Student: The target is an archaeal plasmid stabilization protein, with this sequence: MGYKVQLHTDVSKYLAKLAKDAPKDAERCRDALRELGRDPFTSRSGVDISPWQGEEFDYRIRVGRHRFGYRVDKDEKTVLVDAGRLK

The starting design is a 92-residue minibinder: SDAEDFILFFLVMNKDKAAKLAKKVKSPEDGEAAFEELFPEGVKAAEKGSPSSKITIDEDGDIESAALAYKALRENPEQFHKLLSEYVKKNQ

Modelled complex:
Amino acid sequence: MGYKVQLHTDVSKYLAKLAKDAPKDAERCRDALRELGRDPFTSRSGVDISPWQGEEFDYRIRVGRHRFGYRVDKDEKTVLVDAGRLK
Amino acid sequence: SDAEDFILFFLVMNKDKAAKLAKKVKSPEDGEAAFEELFPEGVKAAEKGSPSSKITIDEDGDIESAALAYKALRENPEQFHKLLSEYVKKNQ
């Protein structure tokens, strides 16, 4: 059962910058974000998910030093990734 | 620039096909035809003029990144060729 994963343009710009500065990190982030499409709820090897404590996201996924906040719309089967930043 | 960002993002999302594209693009003039061959759904999406602020990265996600990259390629084929060549070199 799959979810569509949508990236806000801030996230795609973040990945574009990583493609220049740290291309292996860009690939790890790409792979992790694609894994949210398969299961956006369950932490597993290479997929480090935690609930988000604020109101702006449901969860965050961590990829090494990178973090992405996201929301899950179960009705539309969509993961909305809105932030890519270091924390 | 936005165009550079779209190209780099496309290359990240499509690394394997980007390597194939780089083999076909010997000069900036080769870019459009080679891109149309390897990413036909992205070209179709670009021609429809999609004003999306979001990019999908599931099974169909490469279509949207390719559409943005194709628009960037048409605007500046020399920039596209340069970034494609540099990315593939760095990531071999």

How does it sit on the target?

Tutor: It uses two patches. Its first helix lays Leu8, Phe9, Val12 and Met13 against the target's helices, with salt bridges nearby from binder Asp2, Glu4 and Lys15 to target Lys13, Lys20 and Glu27. Binder residues 53 to 57 run alongside a target strand, pairing backbone to backbone with Thr9, Leu7 and Val5. All structures here are predictions, and each effect on binding is judged from a computed interface rather than measured.

Student: With that design as the reference, what does E4M/D5P do?

Tutor: It ranks far worse. Binder Glu4 loses its salt bridge to target Lys20, which methionine only grazes, and Pro5 hardly reaches target Ala16, where Asp5 rested. Binder Val12 also loses its packing against target Arg30. The missing charge and proline's distortion of the helix are both plausible causes, but this pair cannot separate them.

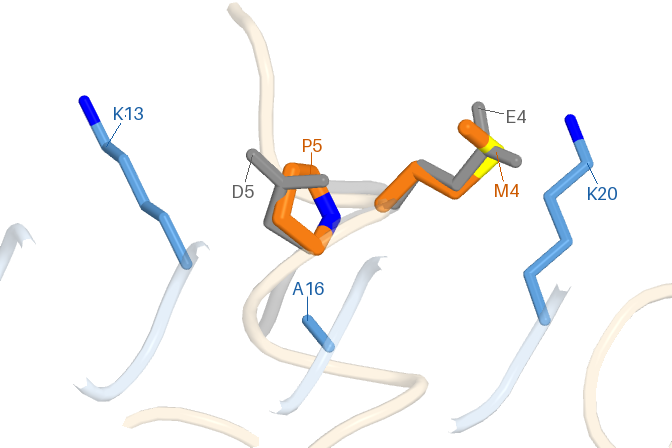
E4M/D5P is shown near target Lys13, Ala16 and Lys20, with old side chains gray, new ones orange and target residues blue. These views use one predicted model apiece and draw its polar contacts as dashes; a bond that most other predictions lack is treated as absent in the text.

Student: What about V12E, in the same helix?

Tutor: That swap is predicted to be severely damaging. In the reference, Val12 nestles among target Ala19, Ala26 and Arg30, and its backbone accepts a hydrogen bond from Arg30. With glutamate, no reliable binding arrangement emerges. This small, largely nonpolar site probably cannot accommodate a longer, charged group.

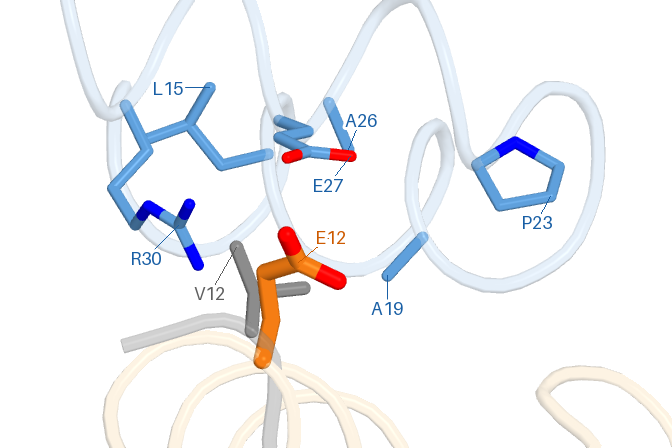
V12E is shown with target Ala19, Ala26, Glu27 and Arg30.

Student: And the same residue one position along, M13E?

Tutor: It also underperforms badly in silico. Met13 lies against target Arg30 and hydrogen-bonds through its backbone to Arg34. Nearby arginines might seem to invite an acid, yet the complex can no longer be modelled with confidence. I infer that the position needs nonpolar contact with the arginine's hydrocarbon stem.

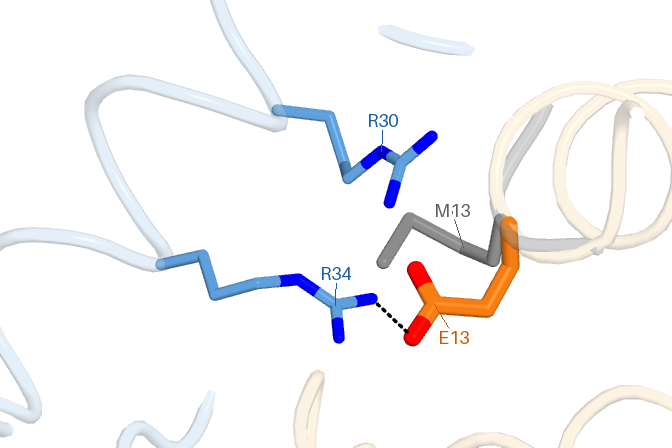
M13E is shown beside target Arg30 and Arg34.

Student: How does M13P/D58W fare?

Tutor: It ranks far worse, and the binder's placement is again uncertain. Proline removes methionine's reach toward target Arg30 and probably disrupts the helix. Tryptophan adds bulk to a loop where Asp58 only brushed target Lys4. Losing Met13 could be enough, but neither swap can be blamed separately.

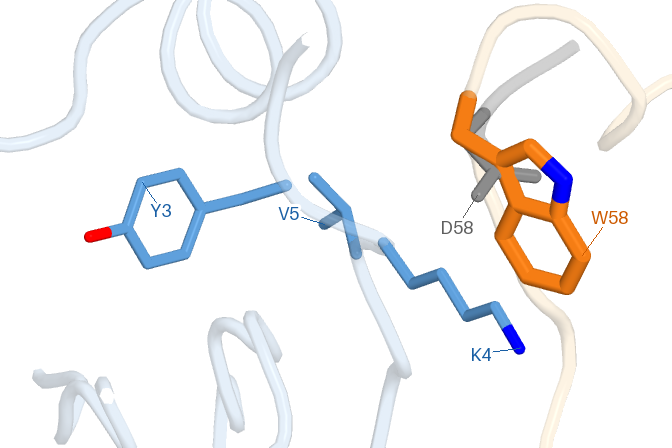
The D58W swap is shown with target Tyr3, Lys4 and Val5.

Student: What happens with L8I?

Tutor: It is computed to be unfavorable. Isoleucine still meets target Ala16 and Lys20, as leucine does, but binder Val12 loses its packing with Ala26 and Arg30, and binder Lys15 its packing with Glu27. Branching closer to the backbone may change how the helix settles.

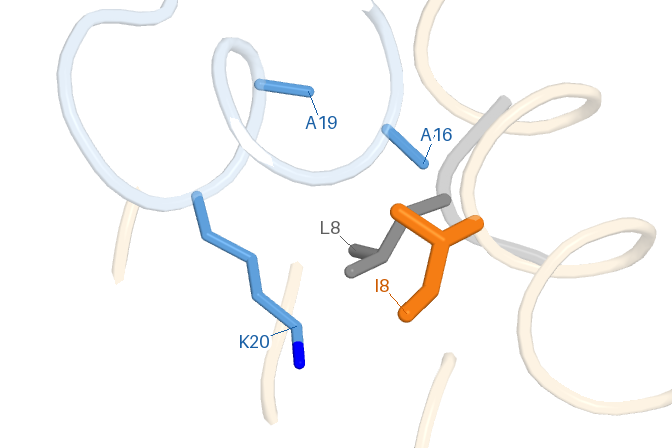
L8I is shown with target Ala16, Ala19 and Lys20.

Student: And a smaller side chain there, L8A?

Tutor: This design ranks worse too. Alanine keeps the contact with target Lys20 but gives up Ala16. Binder Phe9 now touches Ala16 and leaves target Leu7 and Ser12, while Val12 loses its packing against Arg30. Leucine seems to act as a spacer that keeps its neighbors seated.

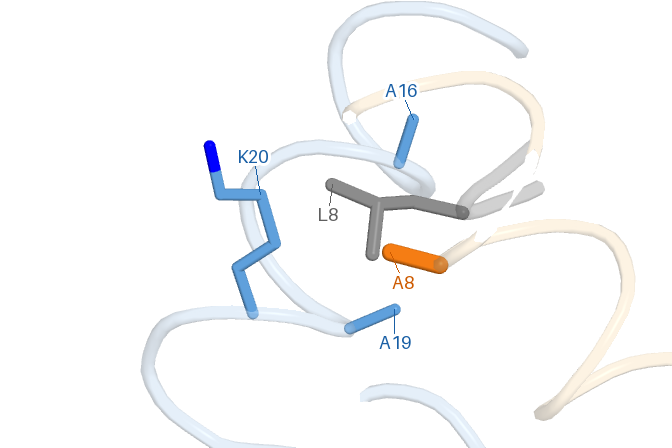
L8A is shown with target Ala16, Ala19 and Lys20.

Student: What does the combination D5E/L8I give?

Tutor: It underperforms by a wide margin in silico. Ile8 retains target Ala16 and Lys20, while the longer Glu5 leans on target Lys13 instead of Ala16. Since L8I alone costs less, D5E appears to add a penalty, at least in this pairing.

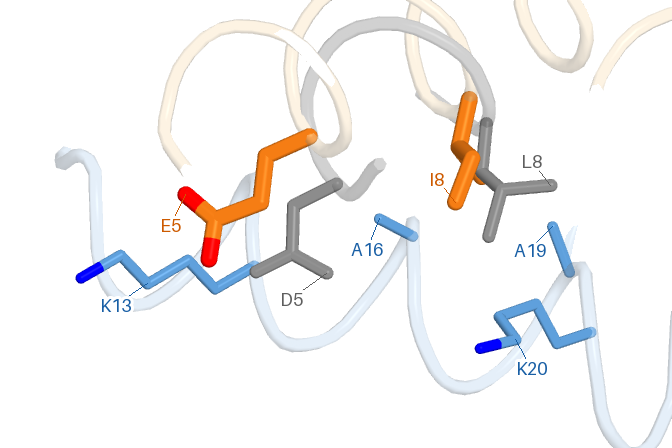
D5E/L8I is shown with target Lys13, Ala16, Ala19 and Lys20.

Student: How about L8V?

Tutor: It is predicted to be damaging. Valine touches target Ala16 and Lys20, and binder Asp5 even gains a salt bridge to Lys20, so the contacts do not explain the decline. Taken with isoleucine and alanine, it suggests that leucine's particular reach and shape matter. The starting design is still the reference.

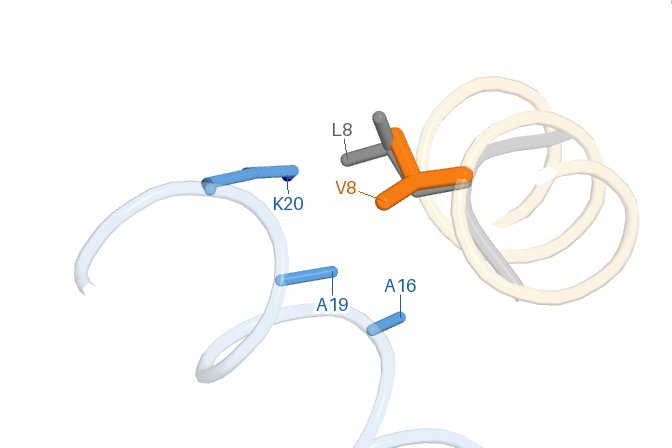
L8V is shown with target Ala16, Ala19 and Lys20.

Student: Turning to the binder's strand, what does I55V do?

Tutor: It is predicted to be tolerated, ranking about the same, and is not carried forward. Both residues make the same backbone hydrogen bond with target Leu7. That pairing should depend little on one methyl group, and both side chains suit a strand.

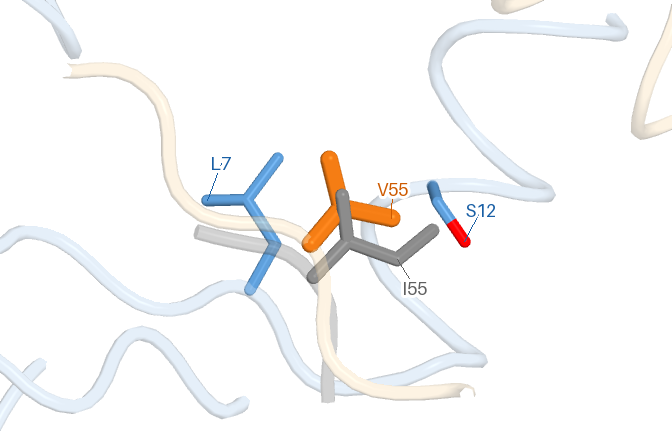
I55V is shown near target Leu7 and Ser12.

Student: And D58N, in the loop after that strand?

Tutor: It outperforms the reference in silico and takes its place. Where aspartate barely reached target Lys4, asparagine hydrogen-bonds to the backbone of Tyr3 and Val5 and rests against Lys4 and Val5. Its amide can donate hydrogen bonds, which a carboxylate cannot, and that probably helps secure the strand's end. The binder also gains backbone hydrogen bonds from Ser53 to target Thr9 and from Ile57 to target Arg34, and its Lys90 meets target Pro23.

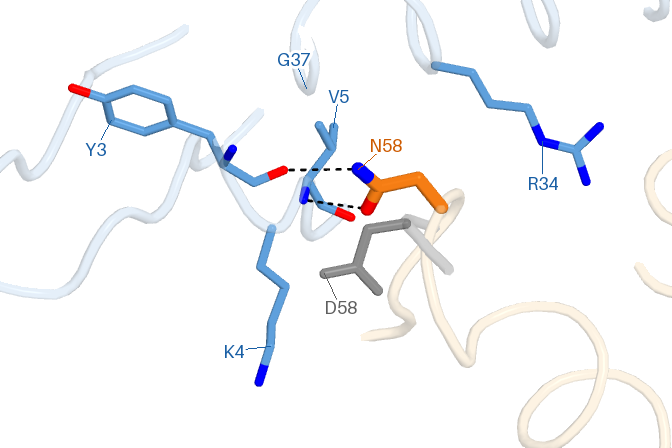
D58N is shown with target Tyr3, Lys4, Val5 and Arg34.

Student: With Asn58 in place, what does A3L do?

Tutor: The ranking is essentially unchanged, so Ala3 stays. Neither residue at this first-helix position makes a lasting contact with the target, so the extra nonpolar bulk apparently has nothing to engage. The newly gained Ser53 bond and Lys90 contact drop out at no evident cost.

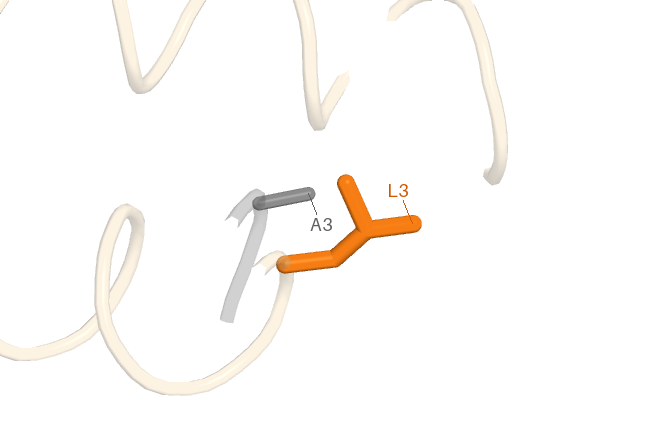
A3L is shown, with no target residue close enough to draw.

Student: What about I57V?

Tutor: It is computed to be neutral, and the reference keeps isoleucine. Valine preserves the backbone bonds with target Val5 and Arg34 and the packing against Val5, Leu7 and Arg34. Only Leu33 falls out of reach, so a branched nonpolar side chain of either size seems adequate.

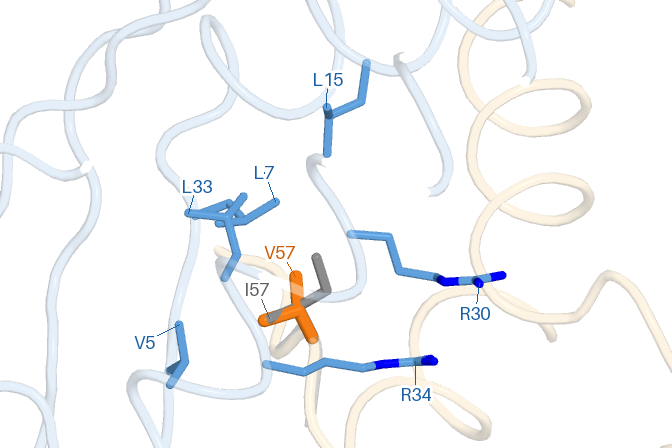
I57V is shown with target Val5, Leu7, Leu33 and Arg34.

Student: How does K15H, in the binder's second helix, compare?

Tutor: It ranks worse. Lys15 both lies against target Glu27 and forms a salt bridge with it, whereas histidine keeps only the packing. Being shorter and mostly uncharged at neutral pH, histidine is probably a poorer partner for that acid.

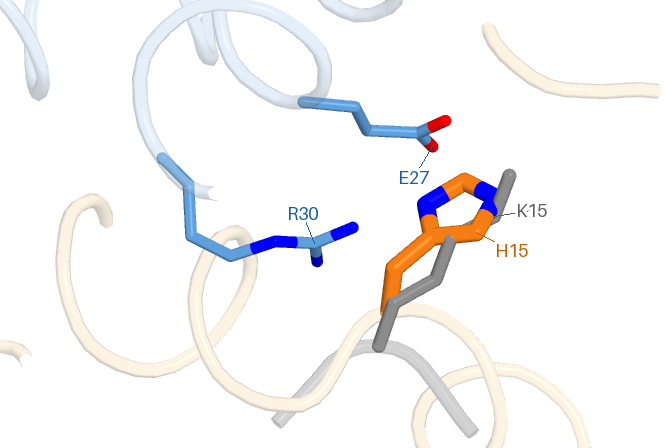
K15H is shown with target Glu27 and Arg30.

Student: And F6R, back in the first helix?

Tutor: It is predicted to be advantageous, and this design becomes the reference. Neither phenylalanine nor arginine holds a contact with the target, and binder Lys90 loses its touch on target Pro23, so the contacts leave the gain unexplained. An effect on the binder's own helix or surface is possible, but that is conjecture.

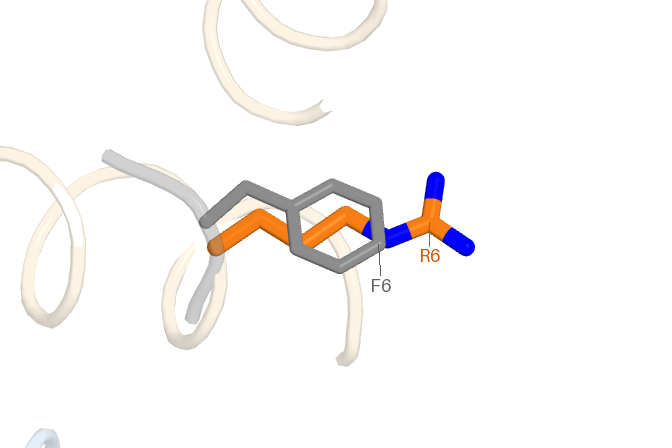
F6R is shown, with no target residue near enough to appear.

Student: What comes of S53T/I63P?

Tutor: The pair is computed to be favorable, and both swaps join the reference. Thr53 keeps serine's backbone pairing with target Thr9, while position 63, in the binder's fifth helix, stays clear of the target as either residue. Binder Ile57 loses its packing with target Arg34, and Lys90 loses a hydrogen bond to the backbone of target Lys20. Threonine may favor an extended backbone and proline may stiffen its surroundings, but the contacts show no cause and neither swap can take the credit alone.

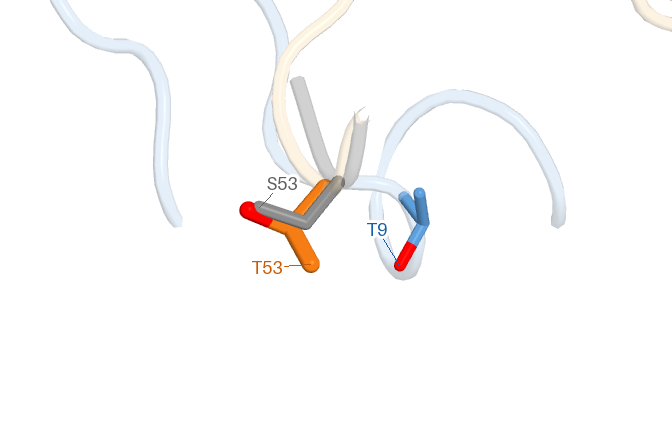
The S53T swap is shown beside target Thr9.

Student: What does the charge reversal D60R do?

Tutor: It ranks about level with the reference and is not kept. Loop residue Asp60 only skims target Arg34, and arginine finds no stable partner. Small changes elsewhere seem to balance out: binder Asp5 and Leu8 pick up target Lys13 and Ala19, Lys54 leaves target Gln6, and Ile57 trades its hydrogen bond to Arg34 for packing.

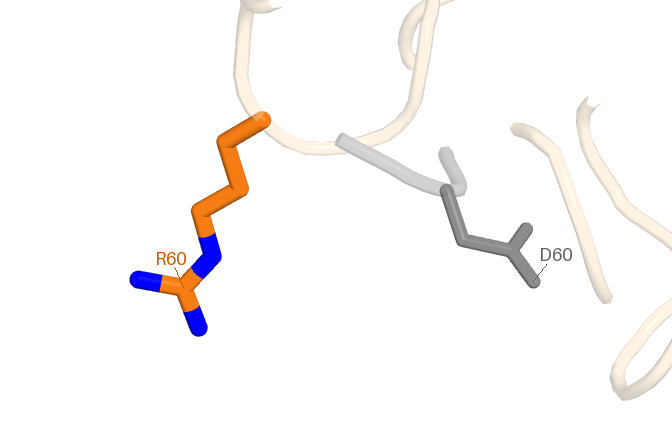
D60R is shown with the old binder laid onto the new pose and no target residue close enough to draw.

Student: Which design is best overall?

Tutor: The one carrying F6R/S53T/D58N/I63P, which ranks far better than the start and has a confidently predicted interface. Its sequence is: SDAEDRILFFLVMNKDKAAKLAKKVKSPEDGEAAFEELFPEGVKAAEKGSPSTKITINEDGDPESAALAYKALRENPEQFHKLLSEYVKKNQ

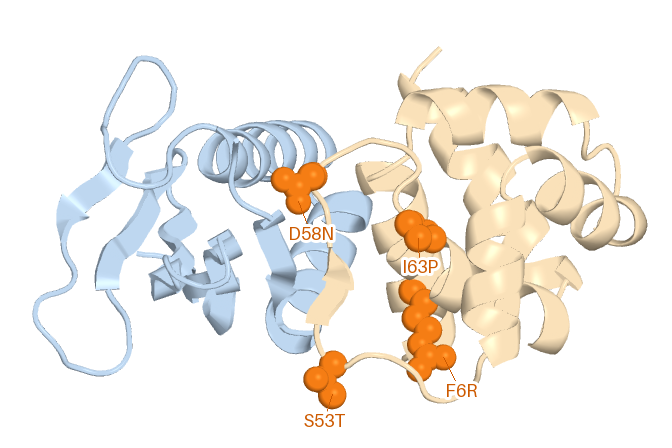
The final complex is shown with the target pale blue, the binder pale orange and the side chains that differ from the start as orange spheres.

Student: So what does this target want from a binder?

Tutor: The predictions favor a closely fitted nonpolar face against its helices. That means leucine at binder position 8 over target Ala16 and Lys20, a small nonpolar residue such as Val12 by Ala19 and Ala26, and Met13 along Arg30. Binder Phe9 completes that face against Leu7, Ser12 and Leu15, though no swap tests it. At the edges, they favor lysine at 15 opposite target Glu27 and, less certainly, keeping Glu4 and Asp5.

Along the target's strand, they favor backbone pairing through binder positions 53, 55 and 57, with isoleucine or valine at the last two, and asparagine at 58 to bond with the backbone of target Tyr3 and Val5. Arg6 and the Thr53/Pro63 pair are also favored, for reasons the contacts do not reveal.

They argue against acids at 12 or 13, even beside the target's arginines, against shrinking or reshaping Leu8, and against histidine at 15. Proline in the first helix also looks risky, although it appears only alongside other swaps.